Mutating a minibinder against a Bacillota mRNA interferase

The target is an mRNA interferase from Bacillota, with this sequence: MKEFIYRKGDVFLADLGIPHGSEQGGRRPVVIIQNDDGCVYSPTVTMVPMTTAIKKPFQKSHYILRYSDCIRYRSMVEAEQIQTIDKDRIIRRIGHLDPRDISGIEEAMRNHFGFDIPDCIEAP

The starting design is a 67-residue minibinder: SKNVREFRRIMKRLEPLFEAFLAGKRDVKGLRKVKRELRALRKKSKGNPALFALVTKFTKHAKALVS

Predicted starting complex, target first:
């Protein structure tokens, strides 16, 4: 059984299986978002998948990754594709993101969750 | 409006719960409470389409964070 240490910003190869609807699937790199303070007994981990199919690159919930040793092609994460997955889907560790990428992904997630609430919400 | 003020109060509590989630310090009890409050508010907000849409959106977000 493969046991990995999961840190925010780690990049792993994962098998996401058959996609449902607009979800991303198949074998692809994923970025680790949180691991319940490193709880070793948790069967799951939260991640966002990476894609090279760059659609809507200026959408605030999307983030284009910096090139690095582990990011060799123009790649994007979509915060709306966040998933909690079984650790059995994790295949191998690829690397770790630059802190600027981690911050950018967190900002994309804040934009997706949308805590910027309008000042005026009118009743009909 | 009363329901808009309740929504803003709930959102002030949800935002730090989201930041704790990102930090790996997920407060499951707090997130479940926010989810329940948003579901209840959703029922009361049917007469305000803008509020209803927002409450519906954040109910889905709270559910995702607690899962």
């Amino acid at each position: 059984m493969k046991e990995f240490i999961y840190r925010k910003g780690d990049v792993f190869l994962a098998d996401l299986g058959i996609p449902h609807g607009s979800e991303q699937g198949g074998r692809r790199p994923v970025v680790i978002i949180q691991n319940d303070d490193g709880c070793v007994y948790s069967p799951t981990v939260t991640m966002v998948p990476m894609t090279t199919a760059i659609k809507k690159p200026f959408q605030k919930s999307h983030y284009i990754l910096r090139y690095s040793d582990c990011i060799r092609y123009r790649s994007m994460v979509e915060a709306e594709q966040i998933q909690t997955i079984d650790k059995d889907r994790i295949i191998r560790r690829i690397g770790h993101l630059d802190p600027r990428d981690i911050s950018g992904i967190e900002e994309a997630m804040r934009n997706h969750f949308g805590f910027d609430i309008p000042d005026c919400i009118e009743a009909p | 409006s009363k329901n808009v003020r309740e929504f803003r109060r709930i959102m002030k509590r949800l935002e730090p719960l989201f930041e704790a989630f990102l930090a790996g310090k997920r407060d499951v009890k707090g997130l479940r409470k926010v989810k329940r409050e948003l579901r209840a508010l959703r029922k009361k907000s049917k007469g305000n389409p803008a509020l209803f849409a927002l409450v519906t959106k954040f109910t889905k977000h709270a559910k995702a964070l607690v899962s």

Every structure and binding effect described here is a computed prediction, and none has been measured.

We begin with the binder mutations L14F, in helix 1, and R26F, in a loop. This variant far outperforms the starting design in silico, and we keep both. F14 meets the target's F115, as the leucine did, but offers a broader, aromatic surface. Position 26 trades a salt bridge with the target's D36 for contact with Q34. Elsewhere, binder H61 gains a hydrogen bond to the backbone of target F113. Better nonpolar packing is a plausible explanation, though we cannot divide the credit.

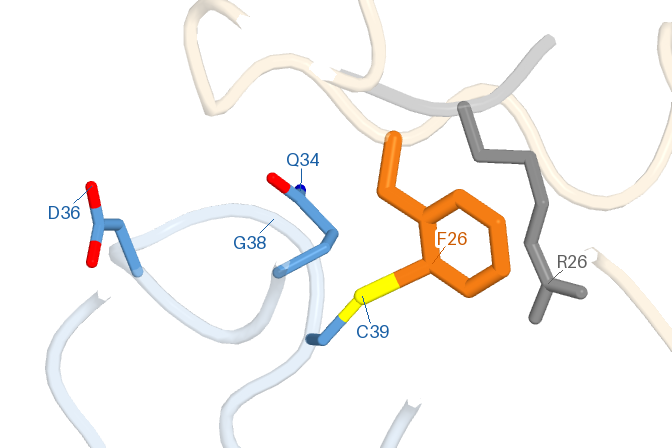
R26F is shown near target Q34, D36, G38 and C39, with the old side chain gray, the new one orange and the target's residues blue. Dashes in these pictures mark polar contacts in a single prediction; only those that persist from model to model count as bonds in the text.

Next come E19L in helix 1 and F58L in helix 3. The pair underperforms the best design so far by a wide margin in silico, and the complex is no longer reliably modelled. Binder E19 had formed a salt bridge with target R110, and F58 had rested against target G114, F115 and I117. Leucine supplies neither the charge nor the ring, so either loss could be responsible.

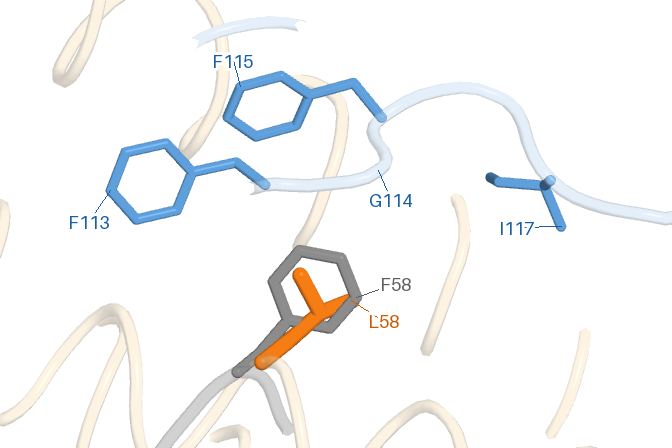
F58L is shown with target F113, G114, F115 and I117.

With F18Y in helix 1 and L65I in helix 3, the variant underperforms badly in silico. Binder F18 had nestled among target M109, R110, F113 and F115. Tyrosine keeps the aromatic neighbors but exchanges packing with the first two for a hydrogen bond to the M109 backbone. I65 adds contacts with target T46 and I82, while binder H61 loses its hydrogen bond. Perhaps the hydroxyl fits poorly in a largely nonpolar site.

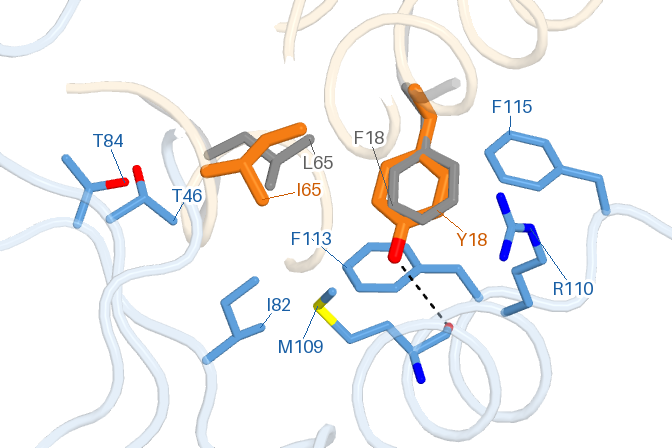
F18Y and L65I are shown with target T46, I82, T84, M109, R110, F113 and F115.

Now take E19Y with A64I, in helices 1 and 3. In silico, this combination falls far short of the best design so far, and its placement on the target is uncertain. Tyrosine cannot reproduce the salt bridge to target R110. Binder A64 had hydrogen-bonded through its backbone to target T84, a close approach that a bulky, branched isoleucine might obstruct.

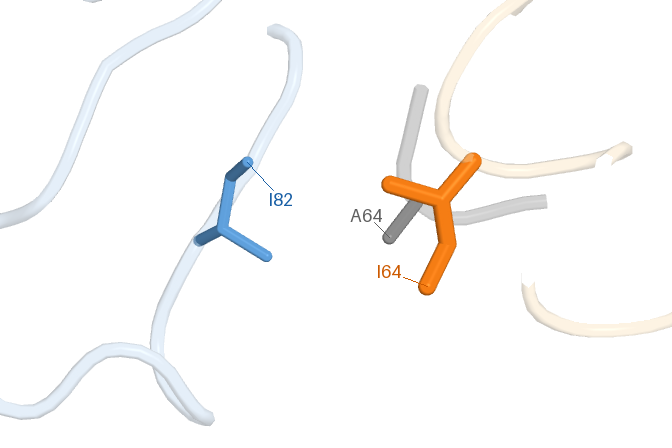
A64I is shown beside target I82.

M11L in helix 1 and A50K in helix 3 together outperform the best design so far in silico, and both are carried forward. Where methionine reached only target F115, leucine also reaches I117. K50, like the alanine, merely grazes the target's tail around I121. Binder F14 and F58 both gain contact with target F113. The leucine may help the hydrophobic cluster settle, although no variant tests it alone.

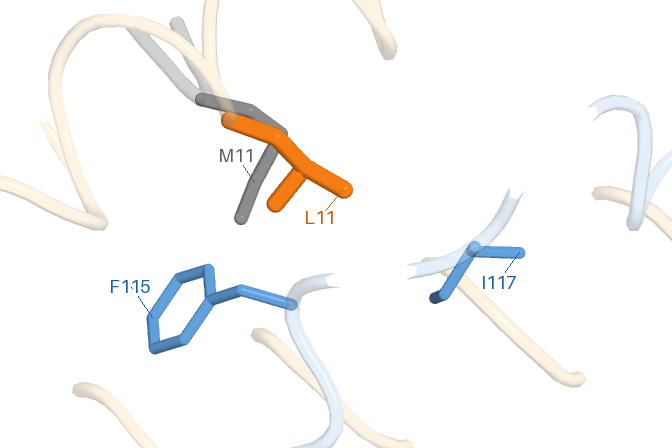
M11L is shown with target F115 and I117.

Two helix 1 mutations, F18N and F21E, give a variant that greatly underperforms in silico and has no dependable binding geometry. Binder F18 had filled the site around target M109 and F113, and F21 had lain against target Q34 and T46. A small amide and a charged carboxylate probably cannot replace the nonpolar surface those rings buried.

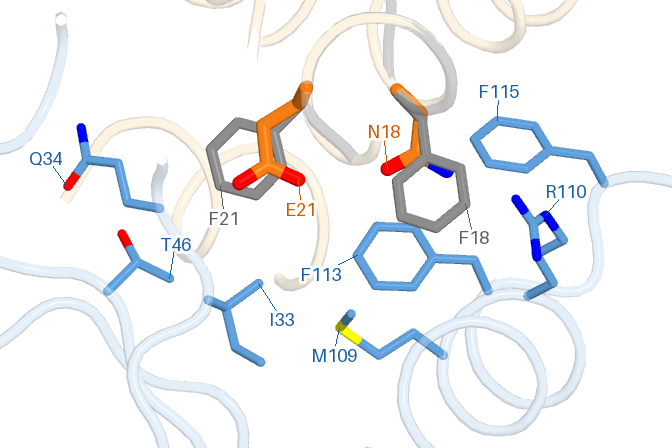
F18N and F21E, with the variant laid onto the earlier design's pose, are shown near target I33, Q34, T46, M109, R110, F113 and F115.

What about the neighboring helix 3 mutations K57Y and F58Y? They underperform in silico. Position 57 makes only glancing contact with target H112 either way. Y58 stays against target F115 and I117, but replaces packing against F113 with hydrogen bonds to the backbone of F113 and G114. Meanwhile, binder H61 loses its own bond to F113. The new hydroxyl may be displacing an existing interaction, leaving little to gain.

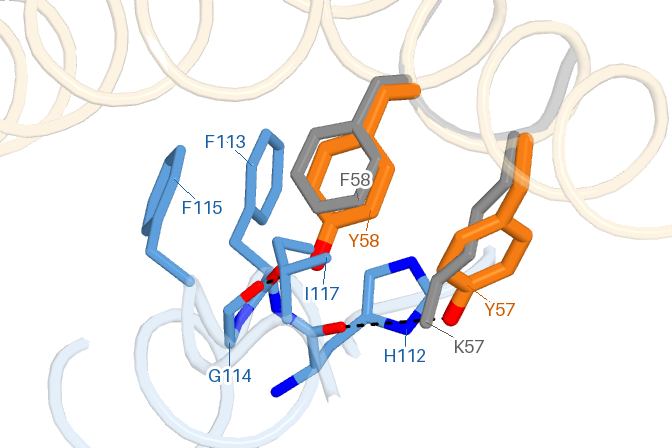
F58Y and K57Y are shown with target H112, F113, G114, F115 and I117.

Farther along helix 3, H61S with L65H underperforms severely in silico, leaving the binder's position unresolved. Binder H61 had touched target H112 and F113 and hydrogen-bonded to the F113 backbone, while L65 had also leaned on F113. Serine is probably too short to do the histidine's job, and histidine is a more polar partner for that ring than leucine.

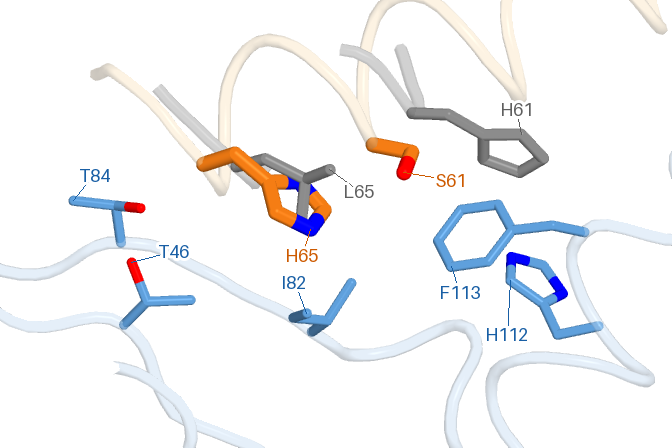
L65H and H61S are shown with target T46, I82, T84, H112 and F113.

We stay in helix 3 for K50F and H61F, and the result in silico is a large drop below the best design so far. F50 now rests on target I121, and F61 adds target I82 to the histidine's neighbors. But phenylalanine has no side-chain donor for the F113 backbone, and binder residues 14, 15 and 18 all lose contact with target F115. The added rings seem to come at the expense of helix 1's fit.

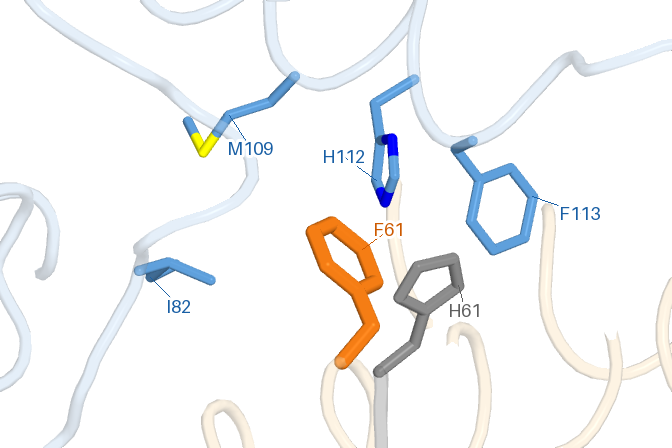
H61F is shown with target I82, M109, H112 and F113.

Pairing L54M with F58L, again in helix 3, produces a variant that heavily underperforms in silico, with no trustworthy model of the complex. Binder L54 had covered target I121, and F58 had spanned target F113, F115 and I117. Both variants containing F58L have lost a well-defined pose, which suggests that the ring matters, though each carries another mutation.

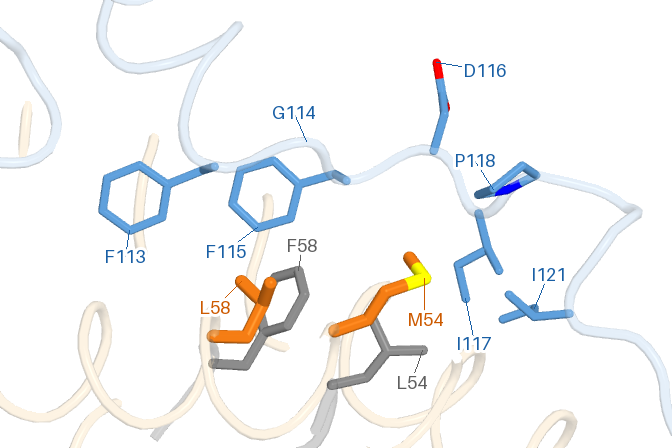
L54M and F58L are shown with target F113 through P118 and I121.

Back in helix 1, E15L and L22V underperform by a large margin in silico. Position 15 touches target F115 as either residue. V22 keeps the backbone hydrogen bond to target K8 and the contacts with E106 and M109, but no longer reaches R110. Binder L11 and F14 also lose contact with target F115 and F113, respectively. Valine is shorter and less comfortable in a helix, which may loosen the fit.

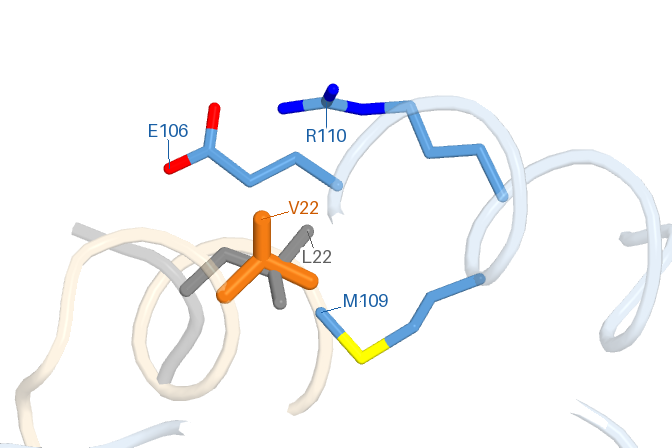
L22V is shown with target E106, M109 and R110.

The helix 1 pair F14Y and E19A also strongly underperforms in silico. Y14 retains target F115 but loses F113, and alanine gives up the salt bridge to target R110 without a lasting contact in return. Binder F58 and H61 lose interactions with F113 too. All three replacements of E19 have fared poorly, consistent with a useful charge pair, although none was made alone.

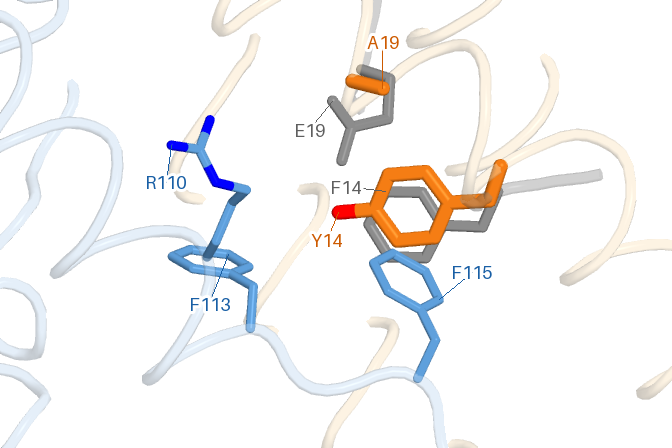
F14Y and E19A are shown with target R110, F113 and F115.

For K50G and A64M, both in helix 3, the verdict in silico is that they underperform the best design so far. Glycine loses the lysine's light touch on the target's tail and tends to destabilize helices. M64 keeps target I82 and reaches E80, but the backbone hydrogen bond to T84 disappears. As with isoleucine, a larger residue here may prevent a close approach.

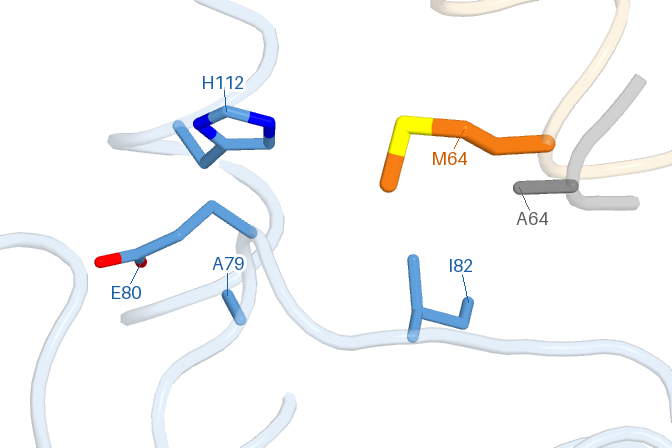
A64M is shown with target A79, E80, I82 and H112.

F21I and L22Q, neighbors in helix 1, fall well below the best design so far in silico, a large setback. I21 touches target I33 in place of Q34 and T46. Q22 retains target K8 and E106 but loses M109 and R110, and binder H61 again loses its hydrogen bond. Removing a ring and making its neighbor polar likely leaves this patch poorly covered.

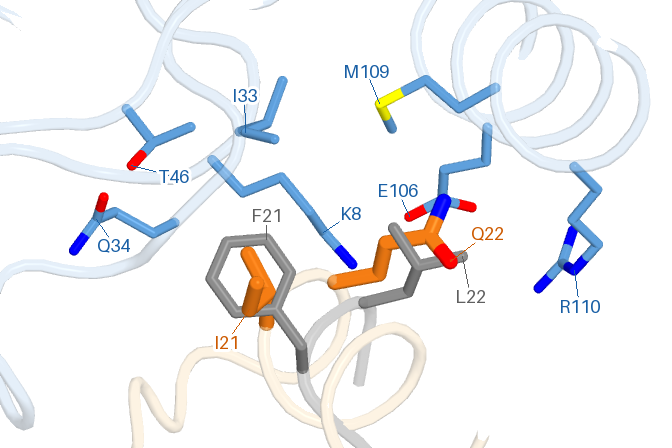
L22Q and F21I are shown with target K8, I33, Q34, T46, E106, M109 and R110.

Then we have P16V in helix 1 and F26Y in the loop. This variant outperforms the best design so far in silico, so we adopt both mutations. Position 16 makes no persistent target contact before or after, but valine restores the backbone NH that proline lacks and may steady the helix. Y26 keeps target Q34 and adds D36, polar surroundings that plausibly suit a hydroxyl. Either mutation could account for the gain.

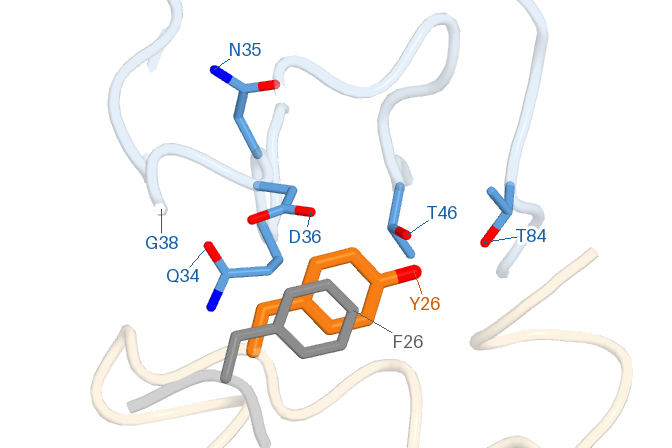
F26Y is shown with target Q34, N35, D36, G38, T46 and T84.

Combining F14L with L22M, both in helix 1, yields a variant that underperforms in silico. Returning to leucine at 14 preserves contact with target F115 but loses F113. Methionine at 22 keeps target K8, E106 and M109 but, like valine and glutamine, misses R110. Each replacement stays hydrophobic, so the difference probably lies in shape.

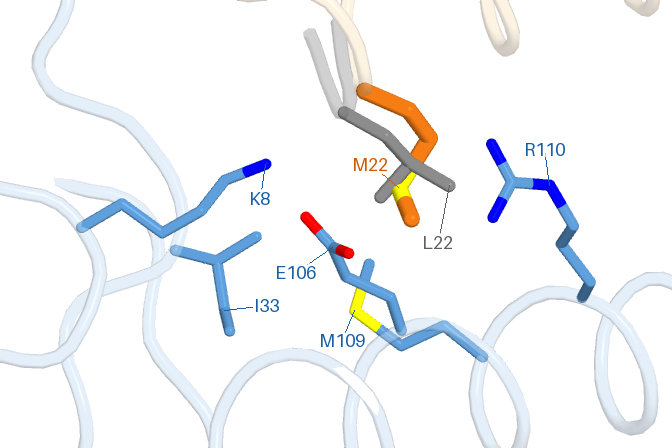
L22M is shown with target K8, I33, E106, M109 and R110.

The best design overall therefore carries M11L, L14F, P16V, R26Y and A50K. It far outperforms the starting design in silico, and its interface is predicted with confidence.

Here is its sequence: SKNVREFRRILKRFEVLFEAFLAGKYDVKGLRKVKRELRALRKKSKGNPKLFALVTKFTKHAKALVS

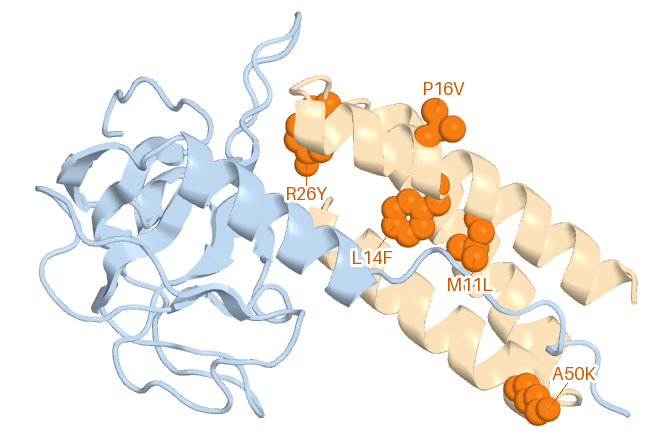
The whole final complex is shown with the target pale blue, the binder pale orange and the side chains that differ from the start as orange spheres.

So what does this target want? Because the mutations came in pairs, the lessons for individual positions are inferences. The predictions favor a hydrophobic cluster around target F113, F115 and I117, built from phenylalanines at binder positions 14, 18 and 58 and leucines at 11 and 65, with L54 extending it toward target I121. They also favor binder F21 against target I33, Q34 and T46, and binder L22 against target E106, M109 and R110.

Around that cluster, the predictions favor particular polar partners from the binder: E19 for target R110, H61 for the backbone of target F113, and Y26 beside target Q34 and D36. A small alanine suits binder position 64, where the backbone approaches target T84, and proline at 16 or glycine at 50 may be best left out of the helices.

The predictions argue against shrinking the central rings, turning them into tyrosines, removing the charge at 19 or putting polar side chains at 21 and 22. Extra contacts alone are a poor guide, since several variants gain them and still underperform in silico.